The target is the bacterial very short patch repair endonuclease.

Target sequence: MTDSVSRAQRSRNMAAVRSSNTKPEKVVRSILHRLGLRFRLHQKTLPGTPDIVLRRHATVVLVHGCFWHGHDCPRGKLPETRREFWIPKLQRNRERDLDNERRLLEQGWRVLIVWECELRKPDQLRGRLAEAFSVPE

Starting nanobody, numbered sequentially: EVQLVESGGGVVQPGGSLRLSCAASGFSLRIAPLYWYRQAAGIERELIASIDVLGSPRYVDSVKGRFTISRDNSENTMYLQMNSLRAEDTGLYYCAATVIRDNINRIYWGQGTLVTVSS

Predicted structure:
């Protein structure tokens, strides 16, 4: 029991570190902060533990890696090798993403997705976020 | 007043195509996440496609590659292009939008448009 619990706790700790405070998340948070928006991070009480929660705006912002979440862009393309390995994994991720989005909608949240590739054009991303929250750039 | 009105449903043979429209009034599509739901007889509505204000569409696997969600901001209208239709695509199709008013995010629904895929 002791070793099993300790191993499970270490696994959960590593998963939490990997799923939070990513470099793309920090860029998006910086943009939102510079726009004057207030937010909370990684709310475990919400479906999918959304990266960024803006309660005053009834909005969650999800920051998605393009490959892992299947974005239709060059970074989201499947590898040419081992497709039988990758296709089921990515399908499960998309199903989980859609289920989390559905549950967030049912609880009254607007869901916005920022793809990692959009960080390459941060002024465009800033403009779109400013418009989505009706704030000046 | 927020309104959504679907059109474009009809009867089509397997393998055929239809284009559904969802005309919006009372809000701008530019700032609202948009959705298509499908309801087969005796089953709860299912979300099948979405497009958020930041621009990327999302689809359930059963329609991915066959259906395309899009919007025309100048016409304040959302579309669902449905290709390679199958009998299991038969159902009532609803558009929906989430709109924030008075800091409350509300979902608004159209009336539904019927799609029948049969020989």
């Amino acid at each position: 029991m002791t070793d099993s619990v300790s191993r499970a706790q270490r696994s959960r700790n590593m998963a939490a570190v990997r799923s939070s405070n990513t470099k793309p998340e920090k860029v998006v948070r910086s943009i939102l902060h510079r726009l004057g928006l207030r937010f909370r991070l990684h709310q475990k009480t919400l479906p999918g533990t959304p990266d960024i929660v803006l309660r005053r705006h009834a909005t969650v912002v999800l920051v998605h890696g393009c490959f892992w979440h299947g974005h239709d862009c060059p970074r989201g393309k499947l590898p040419e090798t081992r497709r039988e390995f990758w296709i089921p994994k990515l399908q499960r991720n998309r199903e989980r993403d859609l289920d989390n989005e559905r549950r967030l909608l049912e609880q009254g949240w607007r869901v916005l997705i920022v793809w990692e590739c959009e960080l390459r054009k941060p002024d465009q991303l800033r403009g779109r976020l400013a418009e989505a929250f009706s704030v000046p750039e | 007043e927020v309104q959504l009105v679907e059109s474009g449903g009809g009867v089509v043979q397997p393998g055929g195509s239809l284009r559904l429209s969802c005309a919006a009034s009372g809000f701008s599509l530019r700032i609202a996440p948009l959705y298509w739901y499908r309801q087969a007889a005796g089953i709860e509505r299912e979300l099948i496609a979405s497009i958020d204000v930041l621009g990327s569409p999302r689809y359930v696997d059963s329609v991915k590659g066959r259906f395309t969600i899009s919007r025309d901001n100048s016409e304040n209208t959302m579309y669902l292009q449905m290709n390679s239709l199958r009998a299991e695509d038969t159902g009532l199709y609803y558009c929906a939008a989430t709109v924030i008013r008075d800091n409350i995010n509300r979902i608004y629904w159209g009336q539904g448009t019927l799609v029948t895929v049969s020989s």

All structures and outcomes here come from a prediction model, and none are measured.

With L54M + N105D, the nanobody is expected to be a much weaker binder. Originally, its Leu54 in CDR2 rests against target Arg128 and Leu129, while its Asn105 in CDR3 hydrogen-bonds to the backbone of target Trp109. Aspartate lacks asparagine's donor group, which may matter, but the variant cannot be placed reliably. The start remains the baseline.

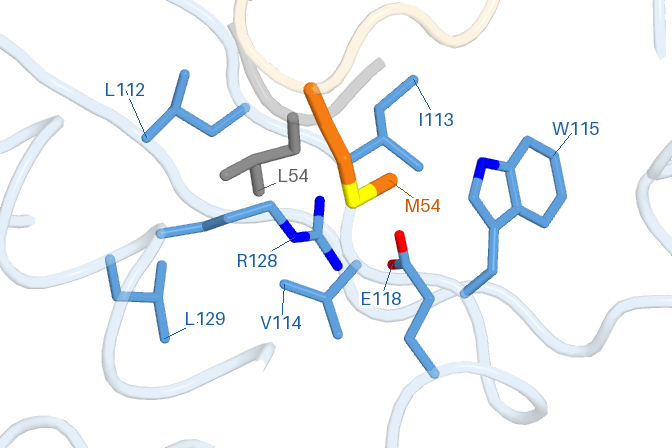
L54M is overlaid on the baseline pose, with the old side chain gray, the new one orange, and target residues including Arg128 and Leu129 blue. Each close-up shows one of several predicted models, with close polar atoms joined by dashes; only those that persist from model to model count as bonds in the text.

R30H + Y35R + L54T is far inferior by the score and gives no dependable pose. It probably sacrifices binder Arg30's salt bridge to target Glu131, puts a charge where binder Tyr35 meets hydrophobic target Leu105, and shortens the reach of position 54.

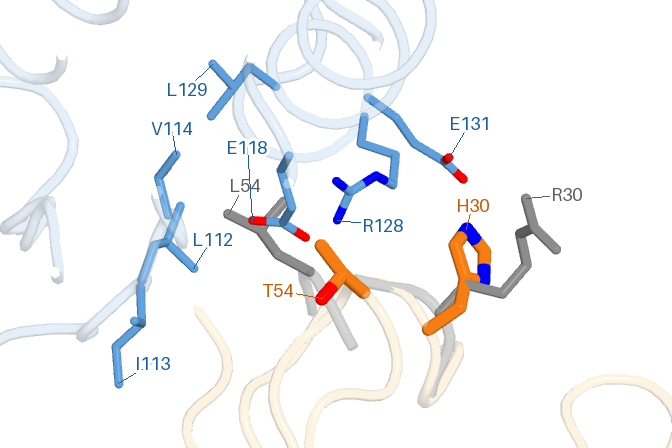
L54T and R30H appear on the baseline pose near target Arg128, Leu129 and Glu131.

Under P33K + S56T, the modelled interface deteriorates sharply, leaving the pose uncertain. Binder Pro33 lies against target Arg110, which could repel a lysine. Binder Ser56 hydrogen-bonds to target Trp115, where threonine's extra methyl may not fit.

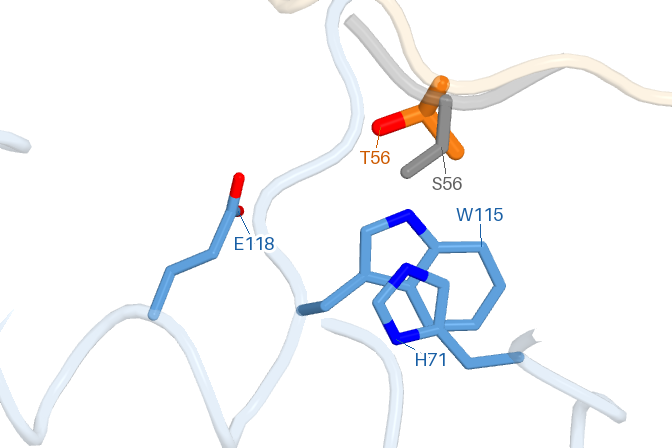
S56T is overlaid on the baseline pose near target His71, Trp115 and Glu118.

P57T + N103G is computed to be highly favorable and becomes the baseline. Binder position 57 makes no lasting contact either way, and 103 only grazes the target. However, binder Asp52 gains packing against target Leu112, and binder Ser56 now meets target Ile113 and hydrogen-bonds to its backbone. Removing proline may let CDR2 settle against this strand, though the glycine could also contribute.

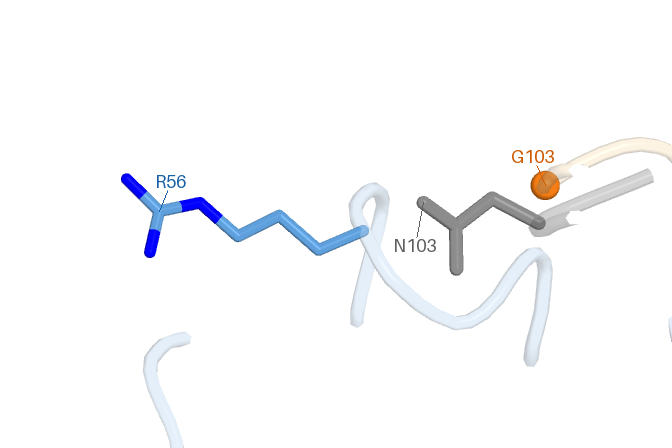
N103G is shown beside target Arg56.

The P33N + L54G + S56G variant is less likely to bind, by the model, and is dropped. Binder Asn33 adds a hydrogen bond to the backbone of target Val111, but the glycines give up packing on target Leu112, Ile113 and Leu129 and only skim Arg128 and Trp115. Binder Asp52 loses its hold too. These losses plausibly outweigh the new bond.

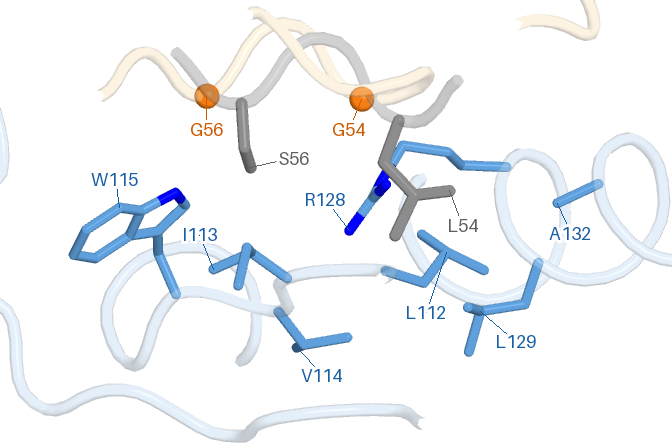
L54G and S56G face target Leu112, Ile113, Trp115 and Arg128.

T57Y + R58Y is computed to be strongly unfavorable, with no trustworthy pose. Binder Thr57 has no steady partner, but Arg58 forms a salt bridge with target Glu101 and hydrogen-bonds to target His64 and the Asp97 backbone. Losing that positive charge is the likelier cause.

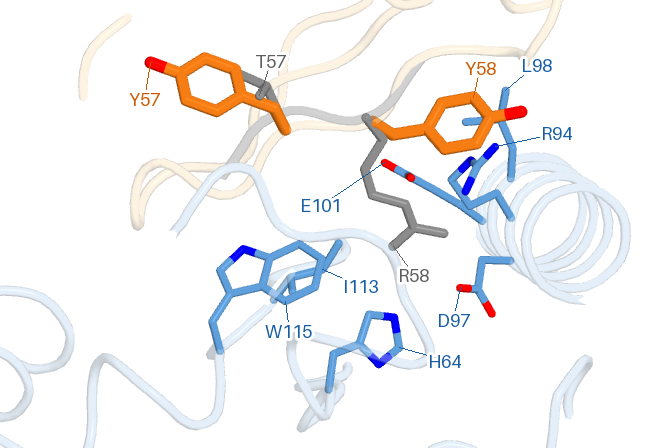
R58Y and T57Y are overlaid on the baseline pose near target His64, Asp97 and Glu101.

Next, D52V + I107T gives what is expected to be a far weaker binder, and the model cannot settle its position. Valine has no polar group to replace binder Asp52's hydrogen bond to the target Ile113 backbone. Threonine also offers less hydrophobic surface where binder Ile107 covers target Leu105.

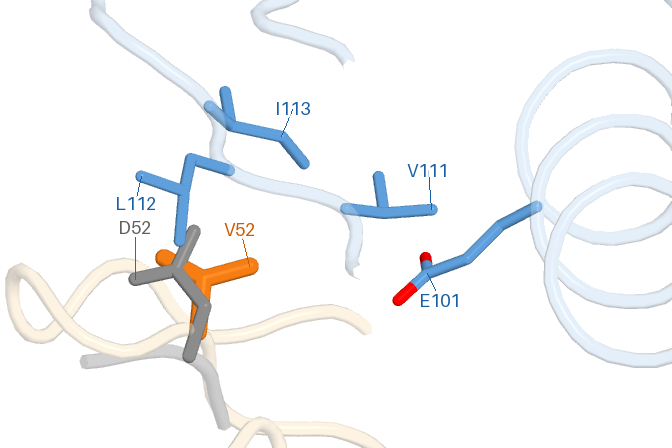
D52V sits on the baseline pose beside target Leu112 and Ile113.

The round with I31W + Y35N + T98Q is markedly inferior by the score. Binder position 31 trades a backbone hydrogen bond to target Arg110 for packing on target Glu131. Binder Gln98 still meets target Leu105, but binder Asn35 hardly reaches it, suggesting poorer coverage of that patch. CDR2 also loses contacts with target Trp115 and Asp97.

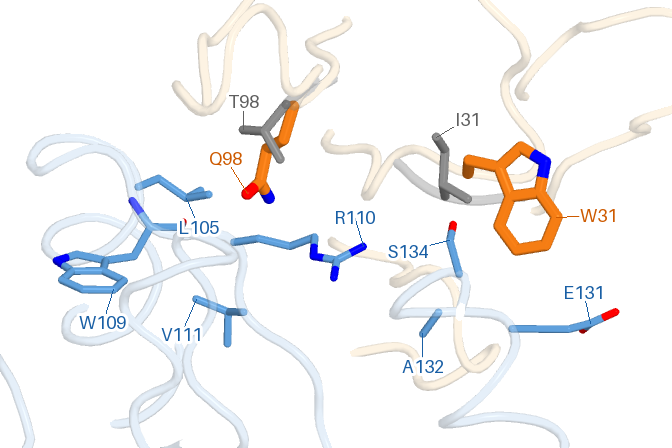
I31W and T98Q are shown with target Leu105, Arg110 and Glu131.

G103N + N105L makes binding less likely, by the model. The nanobody adopts another pose, losing its Asn105 hydrogen bond to target Trp109 while the new residues pair with the backbones of target Ile113 and Val111. These reasonable-looking contacts do not explain the decline, and the baseline stays.

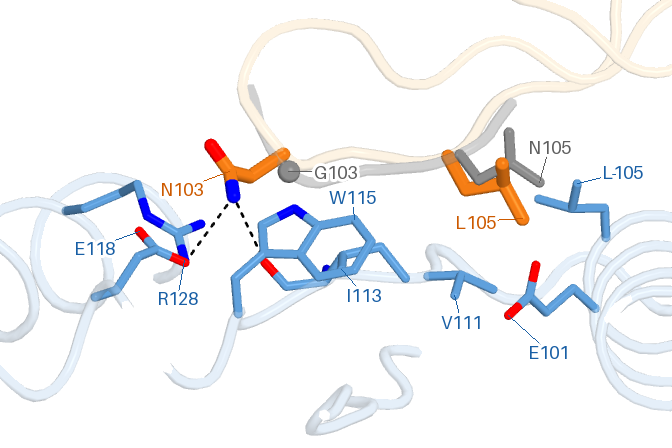
N105L and G103N appear near target Val111 and Ile113, with the old binder overlaid on the new pose.

With I31Y + Y59M + I100M, the modelled interface deteriorates greatly. In the baseline, binder Ile31 and Ile100 engage target Arg110, and binder Tyr59 grazes target Leu98. The variant docks differently and none of its new residues holds a contact, perhaps because the fit around Arg110 is disturbed.

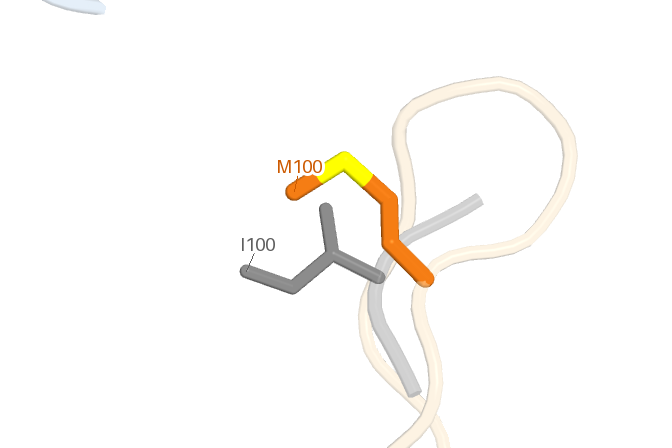
I100M is shown with the old binder overlaid on the new pose and no target residue close enough to draw.

L29I + P33F is superior by the score and is carried forward. Binder Phe33 spreads across target Arg110, Val111 and Leu112, where proline met only Arg110, and binder Arg58 gains a hydrogen bond to the target Val111 backbone. Some neighboring contacts lapse. The broader packing is a plausible cause, although binder Ile29, which has no steady contact, could reshape CDR1.

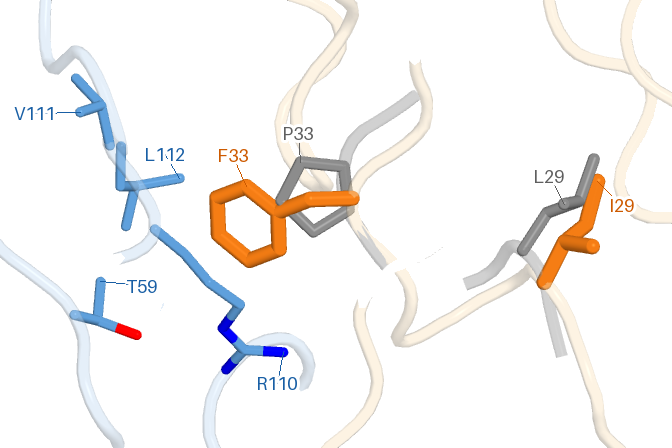
P33F and L29I are shown with target Arg110, Val111 and Leu112.

Y35A + Y59V is much less likely to bind, by the model, and has no credible pose. Binder Tyr59 only brushes target Leu98, so suspicion falls mainly on removing the binder's Tyr35 ring from target Leu105.

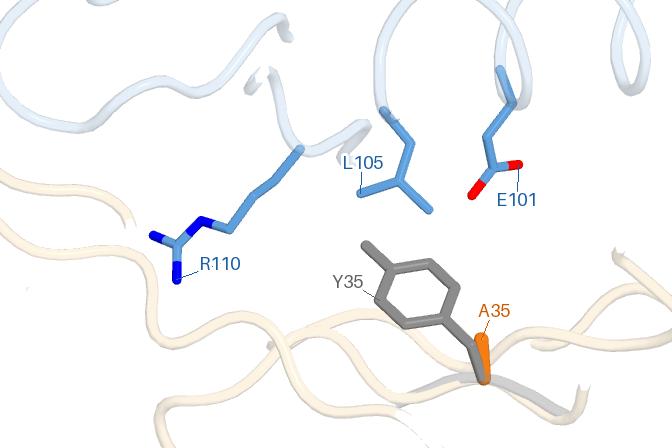
Y35A is overlaid on the baseline pose near target Glu101, Leu105 and Arg110.

R30Y + Y35L + I100L is computed to be very unfavorable, and its placement is unresolved. Tyrosine cannot keep the salt bridge to target Glu131. The leucines are hydrophobic, but may be poorly shaped for target Leu105 and Arg110.

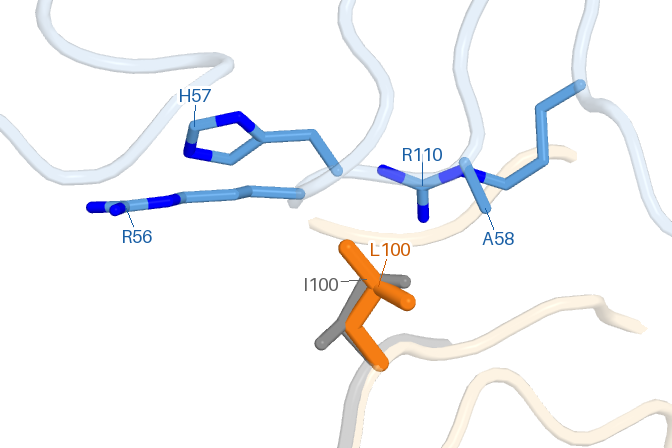
I100L appears on the baseline pose by target His57, Ala58 and Arg110.

With F33N + V99I + R106Y, the modelled interface improves, giving a new baseline. Binder Asn33 stays against target Arg110 and hydrogen-bonds to the Val111 backbone, as in the earlier glycine variant, but now CDR2 keeps its side chains. Binder Val53 and Leu54 regain packing on target Leu112 and Leu129, respectively, perhaps because asparagine leaves more room. Binder Ile99 and Tyr106 make no steady contacts, though indirect effects are possible.

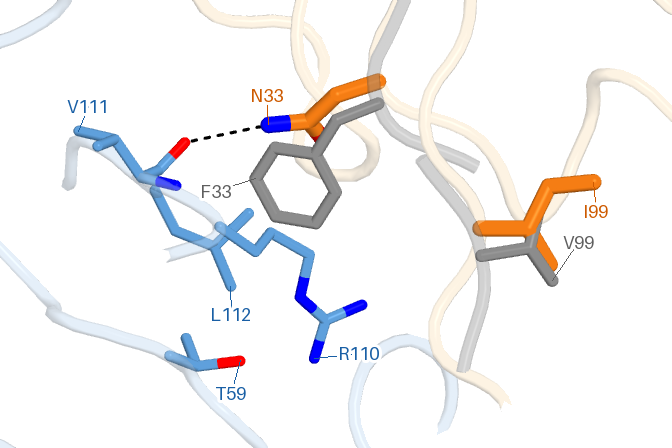
F33N and V99I are shown with target Arg110, Val111 and Leu112.

S50Y + D52L + S56F is expected to be a much weaker binder. The small polar residues it replaces hydrogen-bond to target Glu101, Ile113 and Trp115. Their bulky replacements probably cannot fit there, and in the altered pose they lie near target Gln91, Glu95 and Leu98.

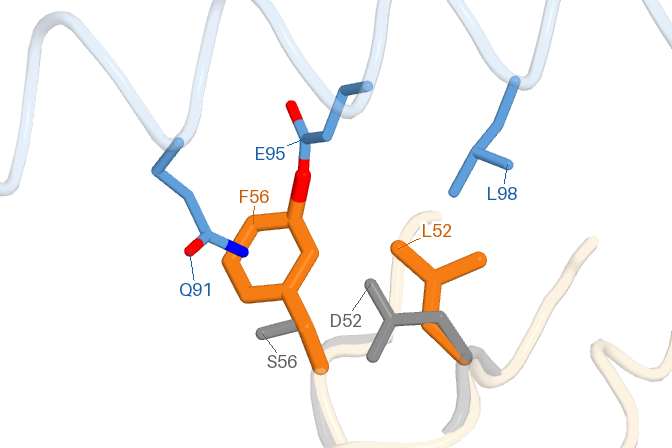
D52L and S56F appear near target Gln91, Glu95 and Leu98, with the old binder overlaid on the new pose.

R30S + R58S + Y59N is inferior by the score. The salt bridges to target Glu131 and Glu101 disappear, the pose changes, and none of the new residues keeps a contact. The binder's arginines may therefore help set its orientation.

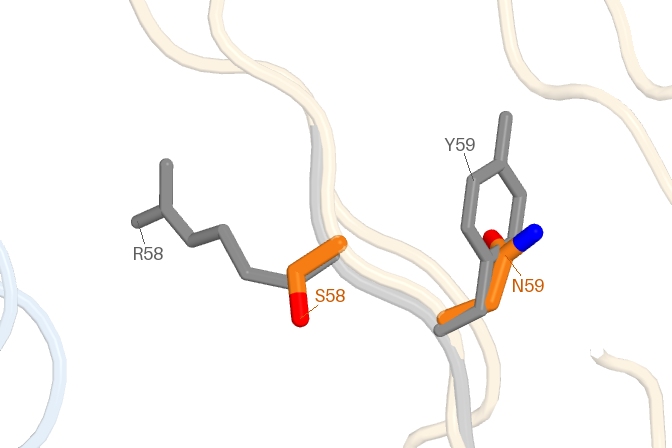
R58S and Y59N are shown with the old binder overlaid on the new pose and no target residue within drawing range.

The best design overall carries L29I + P33N + P57T + V99I + N103G + R106Y and is expected to be a far stronger binder than the start.

Final sequence: EVQLVESGGGVVQPGGSLRLSCAASGFSIRIANLYWYRQAAGIERELIASIDVLGSTRYVDSVKGRFTISRDNSENTMYLQMNSLRAEDTGLYYCAATIIRDGINYIYWGQGTLVTVSS

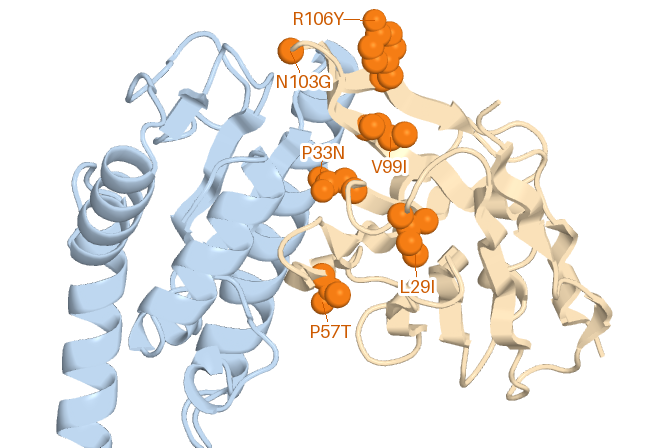
The final complex shows the target in pale blue and the binder in pale orange, with side chains that differ from the start as orange spheres.

The predictions favor a binder that hydrogen-bonds along the target strand from Arg110 to Trp115 through compact polar side chains, here Asn33, Asp52 and Ser56, with binder Asn105 reaching the adjacent target Trp109 backbone. Hydrophobic packing surrounds these bonds: binder Val53 and Leu54 cover the target's Leu112 patch, binder Tyr35 and Ile107 cover target Leu105, and binder Ile100 lies along target Arg110. Complementary charges complete the fit, with binder Arg30, Arg58 and Asp61 facing target Glu131, Glu101 and Arg94. Binder Thr57 and Gly103 are favored as a pair despite little direct contact.

Because the substitutions come in groups, individual preferences remain inferences. Still, the predictions argue against replacing binder Tyr35, trimming Leu54, removing the salt-bridging arginines, placing a positive charge at position 33, or crowding the small polar CDR2 sites with bulky hydrophobic side chains.